User: The target is the cyclic di-GMP phosphodiesterase response regulator RpfG from Desulfovibrionaceae.

Target sequence: MLKGREELLRIIRTISIGGPADGIEALTGPEYDPDIQELAEAVALMLAKIEAREDRLEQLLAKIRSDMVNTITAVAHALGARDAYTEGHGERVGVYARRLAQRLGLPAAEVERIRIAGTLHDIGKIGFSDRIFNSEDTPLTKEMVDEIHRHPEWGRDILKNLDFLGPALEYVYAHHELMDGSGYPRGLKGEDIPLGARILCVADYFDAMTTDRPYQRGRSVDEAFAILRSLAGTSLDADLVETFILEVEEDGTVQKP

Starting nanobody, numbered sequentially: DVQLVESGGGLVQPGGSLRLSCAASGDISYILYYGWYRQAPGKQRELVATISKNGNSGYADSVKGRFTISRDNAKNTVYLQMNSLRPEDTAVYYCNAARDILGDGFYDYWGQGTLVTVSS

Here is the predicted structure of the unmutated complex.
């Protein structure tokens, strides 16, 4: 019996059912039969090629998903370009939300879902009537406010057929829910609001406070922090606010070209 | 529209106290938070304190421990209690209200201001 034959067969059987190839490289050592060494080298090469193909497939899938997000974002910008504030806002909120999620230690897949939800959170504004965009200098009527309060639902409806978004759809739907239940569209309260949506809410408020508008300059970072703290515990998740402030103090604001 | 009217300013000696009031009227149902700002001559307007619709507050470091913001929801009035006043607190104090617009935007309303002078 060739030295290493039984171990090679065991590894091959393990691989054939989707298991790990641990130990295959050890069988190329000088203490094993030359035929076993040659077979182990061939198996190791085949596994390297399979792993490379799997990596390429994952890369292609990630690119397709990224292209879908970018396409939807571009459509939202083209149709929502009636509001100069929204230019760049989604991307900045996505970046802030990602940074907060990373600091909390969330899994990489969840961090990416939160980033995507942040990028796309306002896509429902595509459904706004012209009066909403033409009224920035006038008092908002109740009907206009009710229309504005529908955009999280409309955003969810626009995105609902993109299965790869998974939980991110709920984060878009809930991104204006407030911890005290005074938010919209459902009036969710406290921990009934998904963590991803609570993260978006903090990021969204911060970007809204620090971004210049046609008739209003953005607030300084220190002013925005004071306001976030005043909203903590009632409107915003208090732990998320403090974690967010630490994150921005350490790594700075998102660049505004 | 929202109107803000400040009162309570005046002349006070260092170490003294003043209480500012800001009466809010109009369509105030969508106000997210109120604030007090101040502007000394030749200086930029700066945040002093904020208070959320539910009563939580935030302060600039320069006034923390000396100033207290509060509100009376029944009167739609926001107060700034200023204690241990210093000459560097001399400024025109402005009431601010931030209204949520377009879901995630803010529009600021300002009062006309009330002068506080702290001088020995």
């Amino acid at each position: 019996m060739l030295k290493g034959r039984e171990e090679l067969l065991r590894i091959i059987r393990t691989i054939s059912i989707g298991g790990p190839a641990d130990g295959i490289e050890a069988l190329t050592g000088p203490e094993y039969d030359p035929d076993i060494q040659e077979l182990a080298e061939a198996v190791a090469l085949m596994l390297a090629k399979i792993e490379a193909r799997e990596d390429r497939l994952e890369q292609l899938l990630a690119k397709i998903r990224s292209d879908m997000v970018n396409t939807i974002t571009a459509v939202a910008h083209a149709l929502g370009a009636r509001d100069a504030y929204t230019e760049g806002h989604g991307e900045r909120v996505g970046v802030y939300a990602r940074r907060l999620a990373q600091r909390l230690g969330l899994p990489a897949a969840e961090v990416e879902r939160i980033r995507i939800a942040g990028t796309l959170h306002d896509i429902g504004k595509i459904g706004f009537s012209d009066r909403i965009f033409n009224s920035e200098d006038t008092p908002l009527t109740k009907e206009m406010v009710d229309e504005i309060h529908r955009h999280p639902e409309w955003g969810r409806d626009i995105l609902k057929n993109l299965d790869f978004l998974g939980p991110a759809l709920e984060y878009v739907y809930a991104h204006h829910e407030l911890m005290d239940g005074s938010g919209y569209p459902r009036g969710l309260k406290g921990e009934d609001i998904p963590l991803g949506a609570r993260i978006l809410c903090v990021a969204d408020y911060f970007d809204a406070m620090t971004t210049d508008r046609p008739y209003q300059r953005g607030r300084s970072v220190d002013e925005a922090f004071a306001i976030l703290r005043s909203l903590a515990g009632t409107s915003l998740d208090a732990d998320l606010v403090e974690t967010f402030i630490l994150e921005v103090e350490e790594d700075g604001t998102v660049q505004k070209p | 529209d929202v109107q803000l009217v400040e009162s309570g300013g005046g002349l006070v000696q260092p170490g003294g106290s003043l209480r500012l009031s800001c009466a809010a009227s109009g369509d105030i149902s969508y106000i997210l938070y109120y604030g007090w700002y101040r502007q000394a001559p030749g200086k930029q307007r700066e945040l002093v304190a904020t208070i959320s619709k539910n009563g939580n507050s935030g302060y600039a470091d320069s006034v923390k421990g000396r100033f207290t913001i509060s509100r009376d929801n029944a009167k739609n009035t926001v107060y700034l209690q200023m204690n241990s006043l210093r000459p560097e607190d001399t400024a025109v104090y402005y009431c601010n209200a931030a209204r949520d617009i377009l879901g995630d935007g803010f529009y600021d309303y300002w009062g006309q201001g009330t002068l506080v002078t702290v001088s020995s």

Advisor: All structures and outcomes here are computed, not measured, and reflect a model's prediction of each variant's interface.

User: What does Tyr30→Phe/Asn56→Leu do to the nanobody?

Advisor: Tyr30 in CDR1 rests on the target's Val145, while Asn56 in CDR2 touches target Ser230 and hydrogen-bonds to the Ala232 backbone. The pair scores far below the starting design and is dropped. The model cannot place this variant reliably, so no contacts explain the decline.

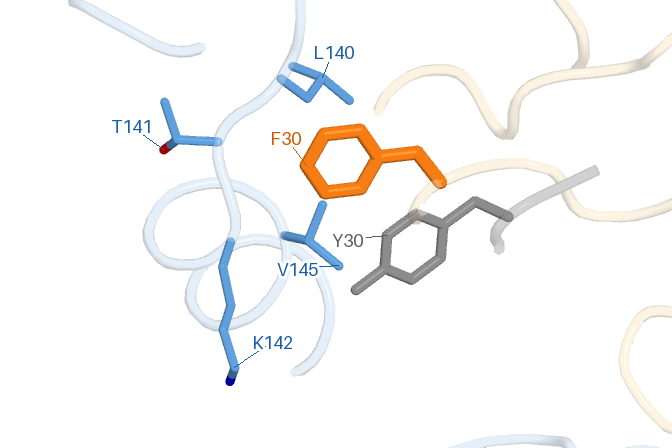
Tyr30→Phe near target Val145, with the old side chain gray, the new one orange and target residues blue. In every panel, a dashed line is a polar contact in that particular model; only those that persist from model to model count as bonds in the text.

User: What about Asp27→Ala/Leu32→Glu, both in CDR1?

Advisor: Asp27 grazes target Leu140, and Leu32 lies against target Tyr205 and Leu231. The calculation disfavors this round. Glu32 only brushes target His149, and binder Phe106 loses target Ala208. A charge may suit this largely nonpolar patch poorly, though neither replacement is tested alone.

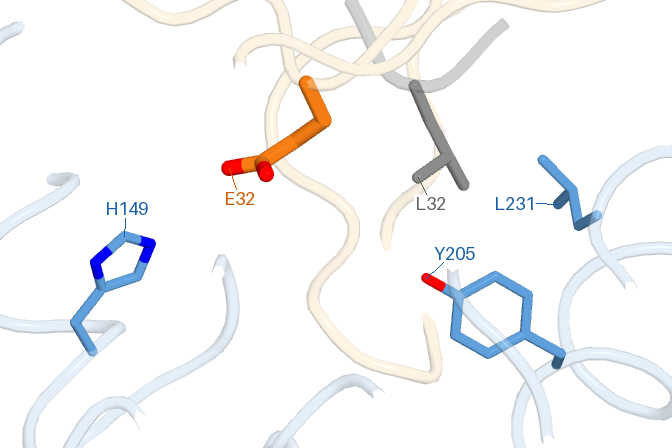
Leu32→Glu with target His149, Tyr205 and Leu231.

User: And Tyr33→Arg/Asp104→Tyr?

Advisor: Tyr33 in CDR1 hydrogen-bonds to target Arg219 and contacts Ile227, while Asp104 in CDR3 forms a salt bridge with target Lys125. The variant underperforms in silico. No dependable complex emerges, so repulsion between Arg33 and target Arg219 is only a guess.

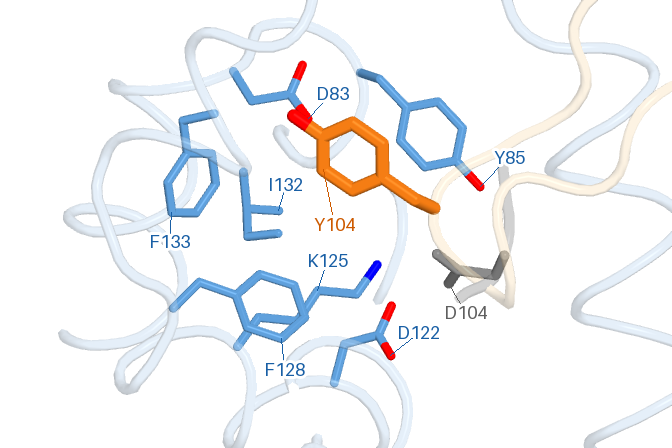
Asp104→Tyr near target Asp122, Lys125 and Phe128.

User: How does Leu32→Val/Tyr33→Phe fare?

Advisor: Leu32 sits against target Tyr205 and Leu231, and Tyr33 against target Arg219 and Ile227. This pair scores above the start and becomes the incumbent. Val32 keeps only light contact, while Phe33 packs against both its partners without the hydrogen bond. Binder Ser52 also gains target Leu231, and binder Tyr107 gains target Tyr215. Trimming the two side chains may let neighboring loops settle closer.

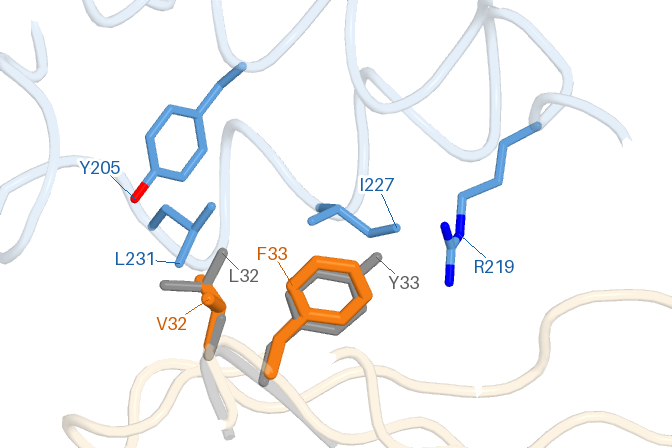
Leu32→Val/Tyr33→Phe with target Tyr205, Arg219, Ile227 and Leu231.

User: What happens with Ile101→Leu/Asp104→Leu in CDR3?

Advisor: Ile101 has no lasting partner. Asp104 pairs with target Lys125 and touches His89, but also lies near the target's negative Asp122. The change is predicted to be beneficial and is carried forward. Leu101 skims target Ile148 and Tyr215, Leu104 leans on target Lys125, and binder Leu102 gains target Leu140 and Val145. Relief of charge repulsion plausibly outweighs the lost salt bridge, although Leu101 may contribute.

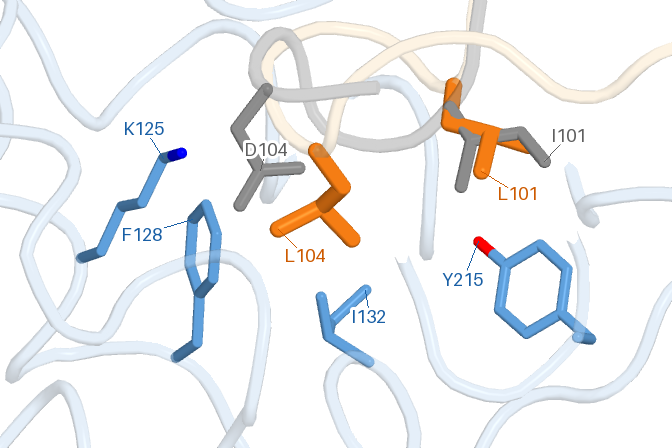
Ile101→Leu/Asp104→Leu near target Lys125, Phe128 and Tyr215, with the old binder overlaid on the new pose.

User: What of Tyr107→Arg/Asp108→Ser?

Advisor: In CDR3, Tyr107 contacts target Asp137 and Tyr215, while Asp108 hydrogen-bonds to target Gln216 and forms a salt bridge with Arg219. The result scores below the incumbent. Arg107 turns to target Glu136. Ser108 hydrogen-bonds to Arg219 but holds Gln216 only through a backbone bond. Losing the charge pair is one likely cost.

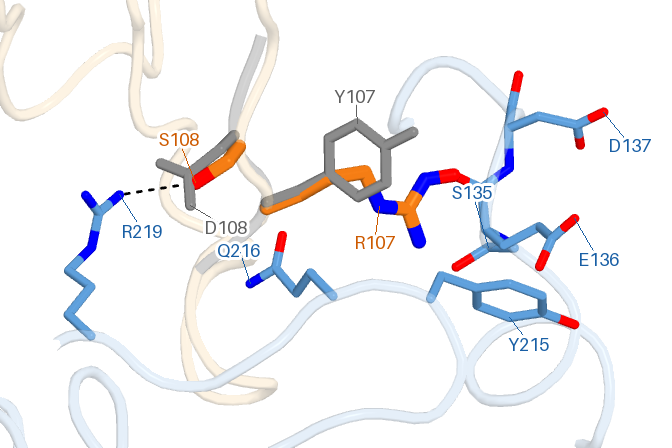
Tyr107→Arg/Asp108→Ser with target Glu136, Tyr215, Gln216 and Arg219.

User: And Tyr30→Val/Tyr109→Arg?

Advisor: Tyr30 covers target Val145, and Tyr109 in CDR3 just reaches target Asp137. By the model, this variant is less likely to bind. Arg109 gains a salt bridge with Asp137, but Val30 makes no stable contact and binder Leu104 leaves target Lys125. Valine may be too short to stand in for the ring.

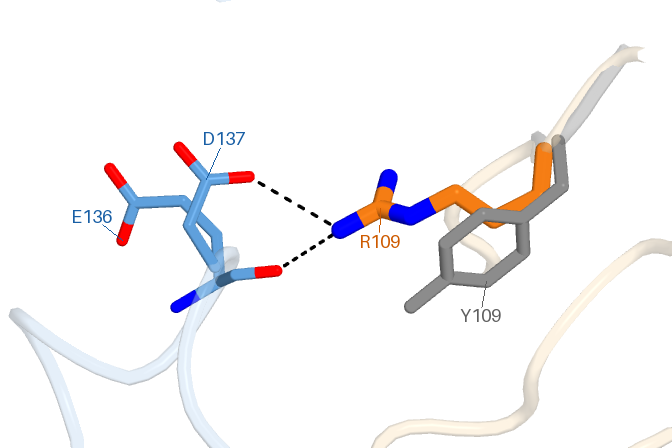
Tyr109→Arg beside target Glu136 and Asp137.

User: How about Tyr107→Thr/Asp108→Tyr?

Advisor: Tyr107 still meets target Asp137 and Tyr215, and Asp108 holds target Gln216 and Arg219. This round is strongly disfavored by the calculation. Thr107 merely grazes Gln216, and Tyr108 lies against Gln216 and Arg219 without a salt bridge. Binder Thr50 also loses target Ala226 and Ile227, suggesting that the disturbance spreads to CDR2.

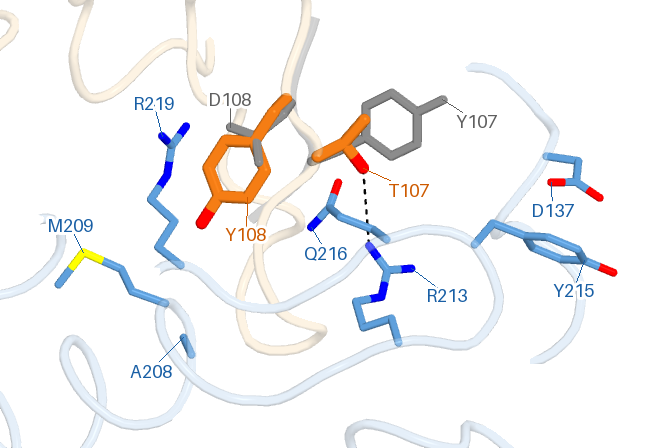
Tyr107→Thr/Asp108→Tyr with target Asp137, Tyr215, Gln216 and Arg219.

User: What does Ser52→Asp/Tyr107→Trp give?

Advisor: Ser52 in CDR2 hydrogen-bonds to the backbone of target Ser230, and Tyr107 rests on target Asp137 and Tyr215. The pair is predicted to be deleterious. Trp107 contacts target Glu136 and Tyr215, while Asp52 bonds to target Thr234 instead. Binder Lys53 gains a salt bridge with target Asp180, but binder Asn56 loses its bond to target Ala232. The bonds to the target's backbone may be worth more than the new ones.

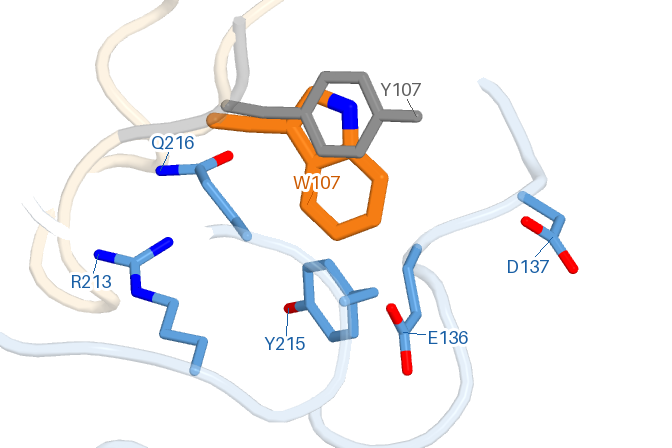
Tyr107→Trp near target Glu136, Asp137 and Tyr215.

User: And Phe33→Trp/Leu104→Val?

Advisor: Phe33 nestles among target Met209, Arg219 and Ile227, and Leu104 touches target Lys125. The prediction is neutral, so the incumbent stays. Trp33 trades Arg219 for target Leu231, while Val104 makes only glancing contacts. The effects could cancel, or both could be small.

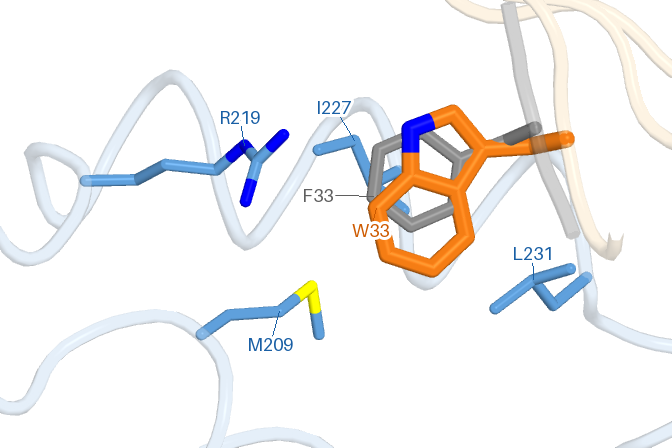
Phe33→Trp with target Met209, Arg219, Ile227 and Leu231.

User: What about Asn56→Ser/Ala98→Glu?

Advisor: Asn56 touches target Ser230 and bonds to the Ala232 backbone, while Ala98 in CDR3 lightly meets target Arg219. The variant scores far below the incumbent. Glu98 forms a salt bridge with Arg219, but Ser56 loses the backbone bond, and the binder's framework Leu47 leaves target Glu223. Both rounds that replace Asn56 fall steeply, which suggests it matters, though each includes another replacement.

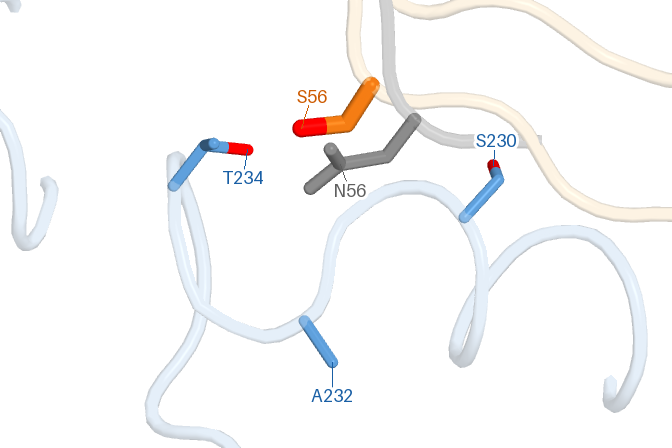
Asn56→Ser with target Ser230, Ala232 and Thr234.

User: How does Phe33→Trp/Leu102→Gly compare?

Advisor: Phe33 contacts target Met209, Arg219 and Ile227, and Leu102 in CDR3 contacts target Leu140, Val145 and Ile148. This pair outperforms the incumbent in silico and takes its place. Trp33 keeps its predecessor's partners and adds target Leu231, while Gly102 only skims the surface around target Ile148. Binder Leu104 now lies against target Phe128, Ile132 and Phe133. Since Trp33 brings no net gain alongside Val104, the benefit may depend on flexible glycine letting CDR3 reseat.

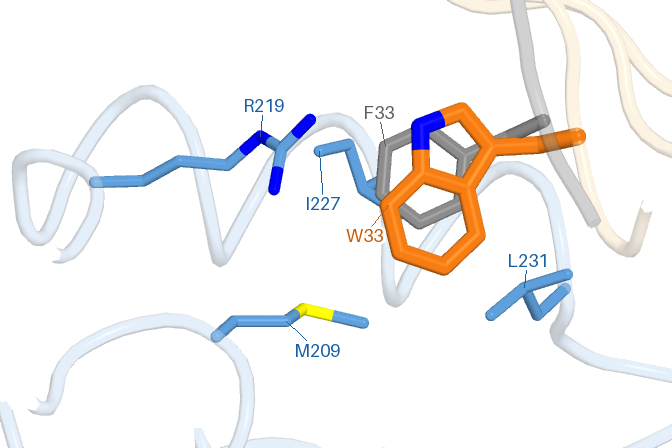
Phe33→Trp among target Met209, Arg219, Ile227 and Leu231.

User: What comes of Asp100→Gly/Tyr107→Phe?

Advisor: Asp100 in CDR3 brushes target Tyr205, and Tyr107 leans on target Tyr215. The variant scores about level with the incumbent and is not kept. Gly100 has no consistent partner, and Phe107 shifts to target Thr138. Neither the acid nor the hydroxyl appears essential.

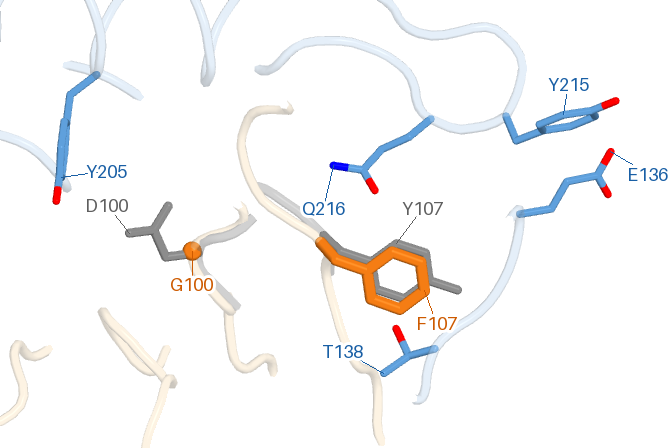
Asp100→Gly/Tyr107→Phe with target Thr138, Tyr205 and Tyr215.

User: And Leu101→Ile/Asp108→Ser?

Advisor: Leu101 now rests on target Leu140, while Asp108 bonds to target Gln216 and Arg219. The calculation disfavors the pair. Ile101 keeps Leu140, but Ser108 retains only a hydrogen bond to Arg219. The lost salt bridge and Gln216 bonds are the likelier cause, consistent with the other rounds that remove Asp108.

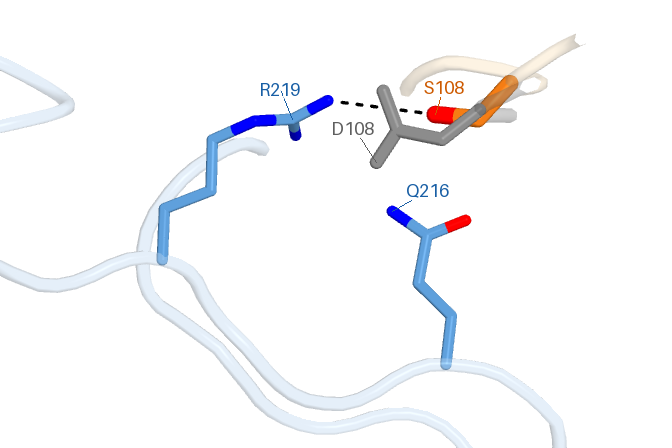
Asp108→Ser beside target Gln216 and Arg219.

User: What about Leu104→Val/Tyr109→Phe?

Advisor: Leu104 contacts target Phe128, Ile132 and Phe133, and its backbone bonds to target Arg213. Tyr109 has no regular partner. This round is predicted to be neutral, leaving the incumbent in place. Val104 keeps only the backbone bond, and Phe109 stays unengaged. New contacts from binder Asp100 to target Tyr205 and from binder Leu101 to target Ile148 may offset the lost packing.

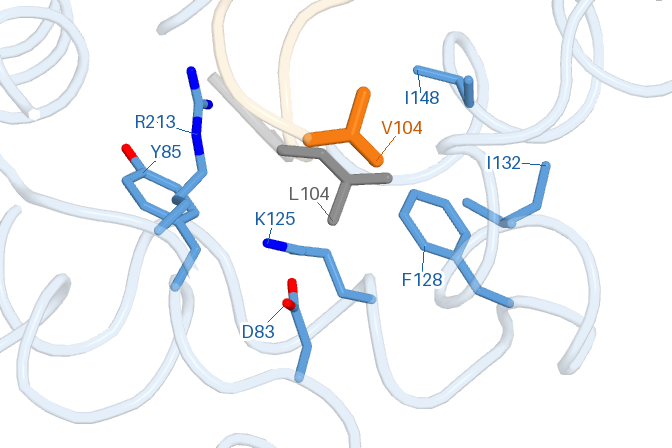
Leu104→Val near target Phe128, Ile132 and Arg213.

User: How does Ser57→Pro/Gly103→Arg fare?

Advisor: Ser57 in CDR2 grazes target Ser230, and the backbone of Gly103 in CDR3 bonds to target Lys125. The variant underperforms in silico. Pro57 keeps the light contact. Arg103 loses the Lys125 bond but forms a salt bridge with target Asp83 and lies against Phe128, Ile132 and Phe133. These contacts do not readily explain the decline; either replacement might strain its loop.

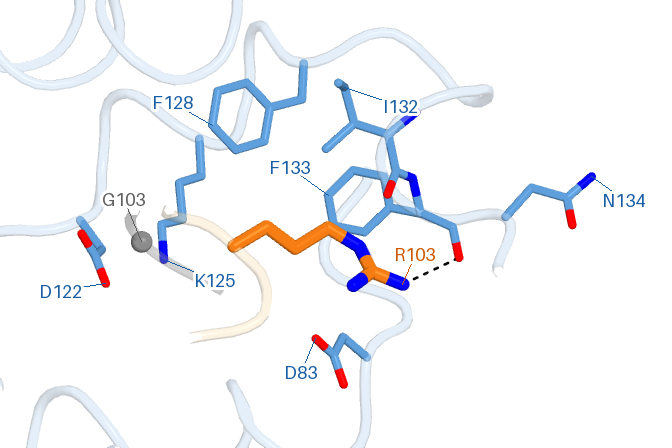
Gly103→Arg with target Asp83, Lys125, Phe128, Ile132 and Phe133.

User: Which design is best overall?

Advisor: The one carrying Leu32→Val/Tyr33→Trp/Ile101→Leu/Leu102→Gly/Asp104→Leu. It scores far above the start, with a confidently predicted interface.

Its sequence: DVQLVESGGGLVQPGGSLRLSCAASGDISYIVWYGWYRQAPGKQRELVATISKNGNSGYADSVKGRFTISRDNAKNTVYLQMNSLRPEDTAVYYCNAARDLGGLGFYDYWGQGTLVTVSS

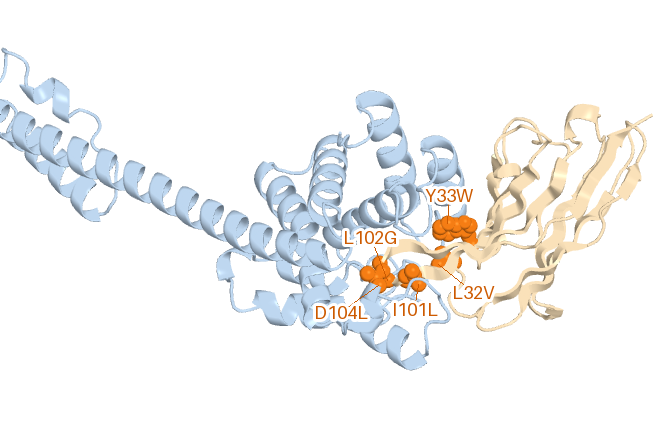
The final complex, with the target pale blue, the binder pale orange and side chains that differ from the start as orange spheres.

User: What does this target want from a binder?

Advisor: The predictions favor an aromatic ring at binder position 33, against target Met209, Arg219 and Ile227, and an aspartate at 108 to engage target Gln216 and Arg219. In CDR2, they favor the small polar Ser52 and Asn56, which bond to the target's backbone. Binder Tyr30 covers target Val145, and binder Phe106, never varied, sits on target Tyr205, Ala208 and Met209. In CDR3, the preferred combination has glycines at 102 and 103, leucine at 101, leucine or valine at 104, and tyrosine or phenylalanine at 107.

Because replacements come in pairs, individual effects remain inferences. Still, the predictions argue against adding charge at 32 or 33, removing Asn56 or Asp108, and trading established contacts for a new salt bridge.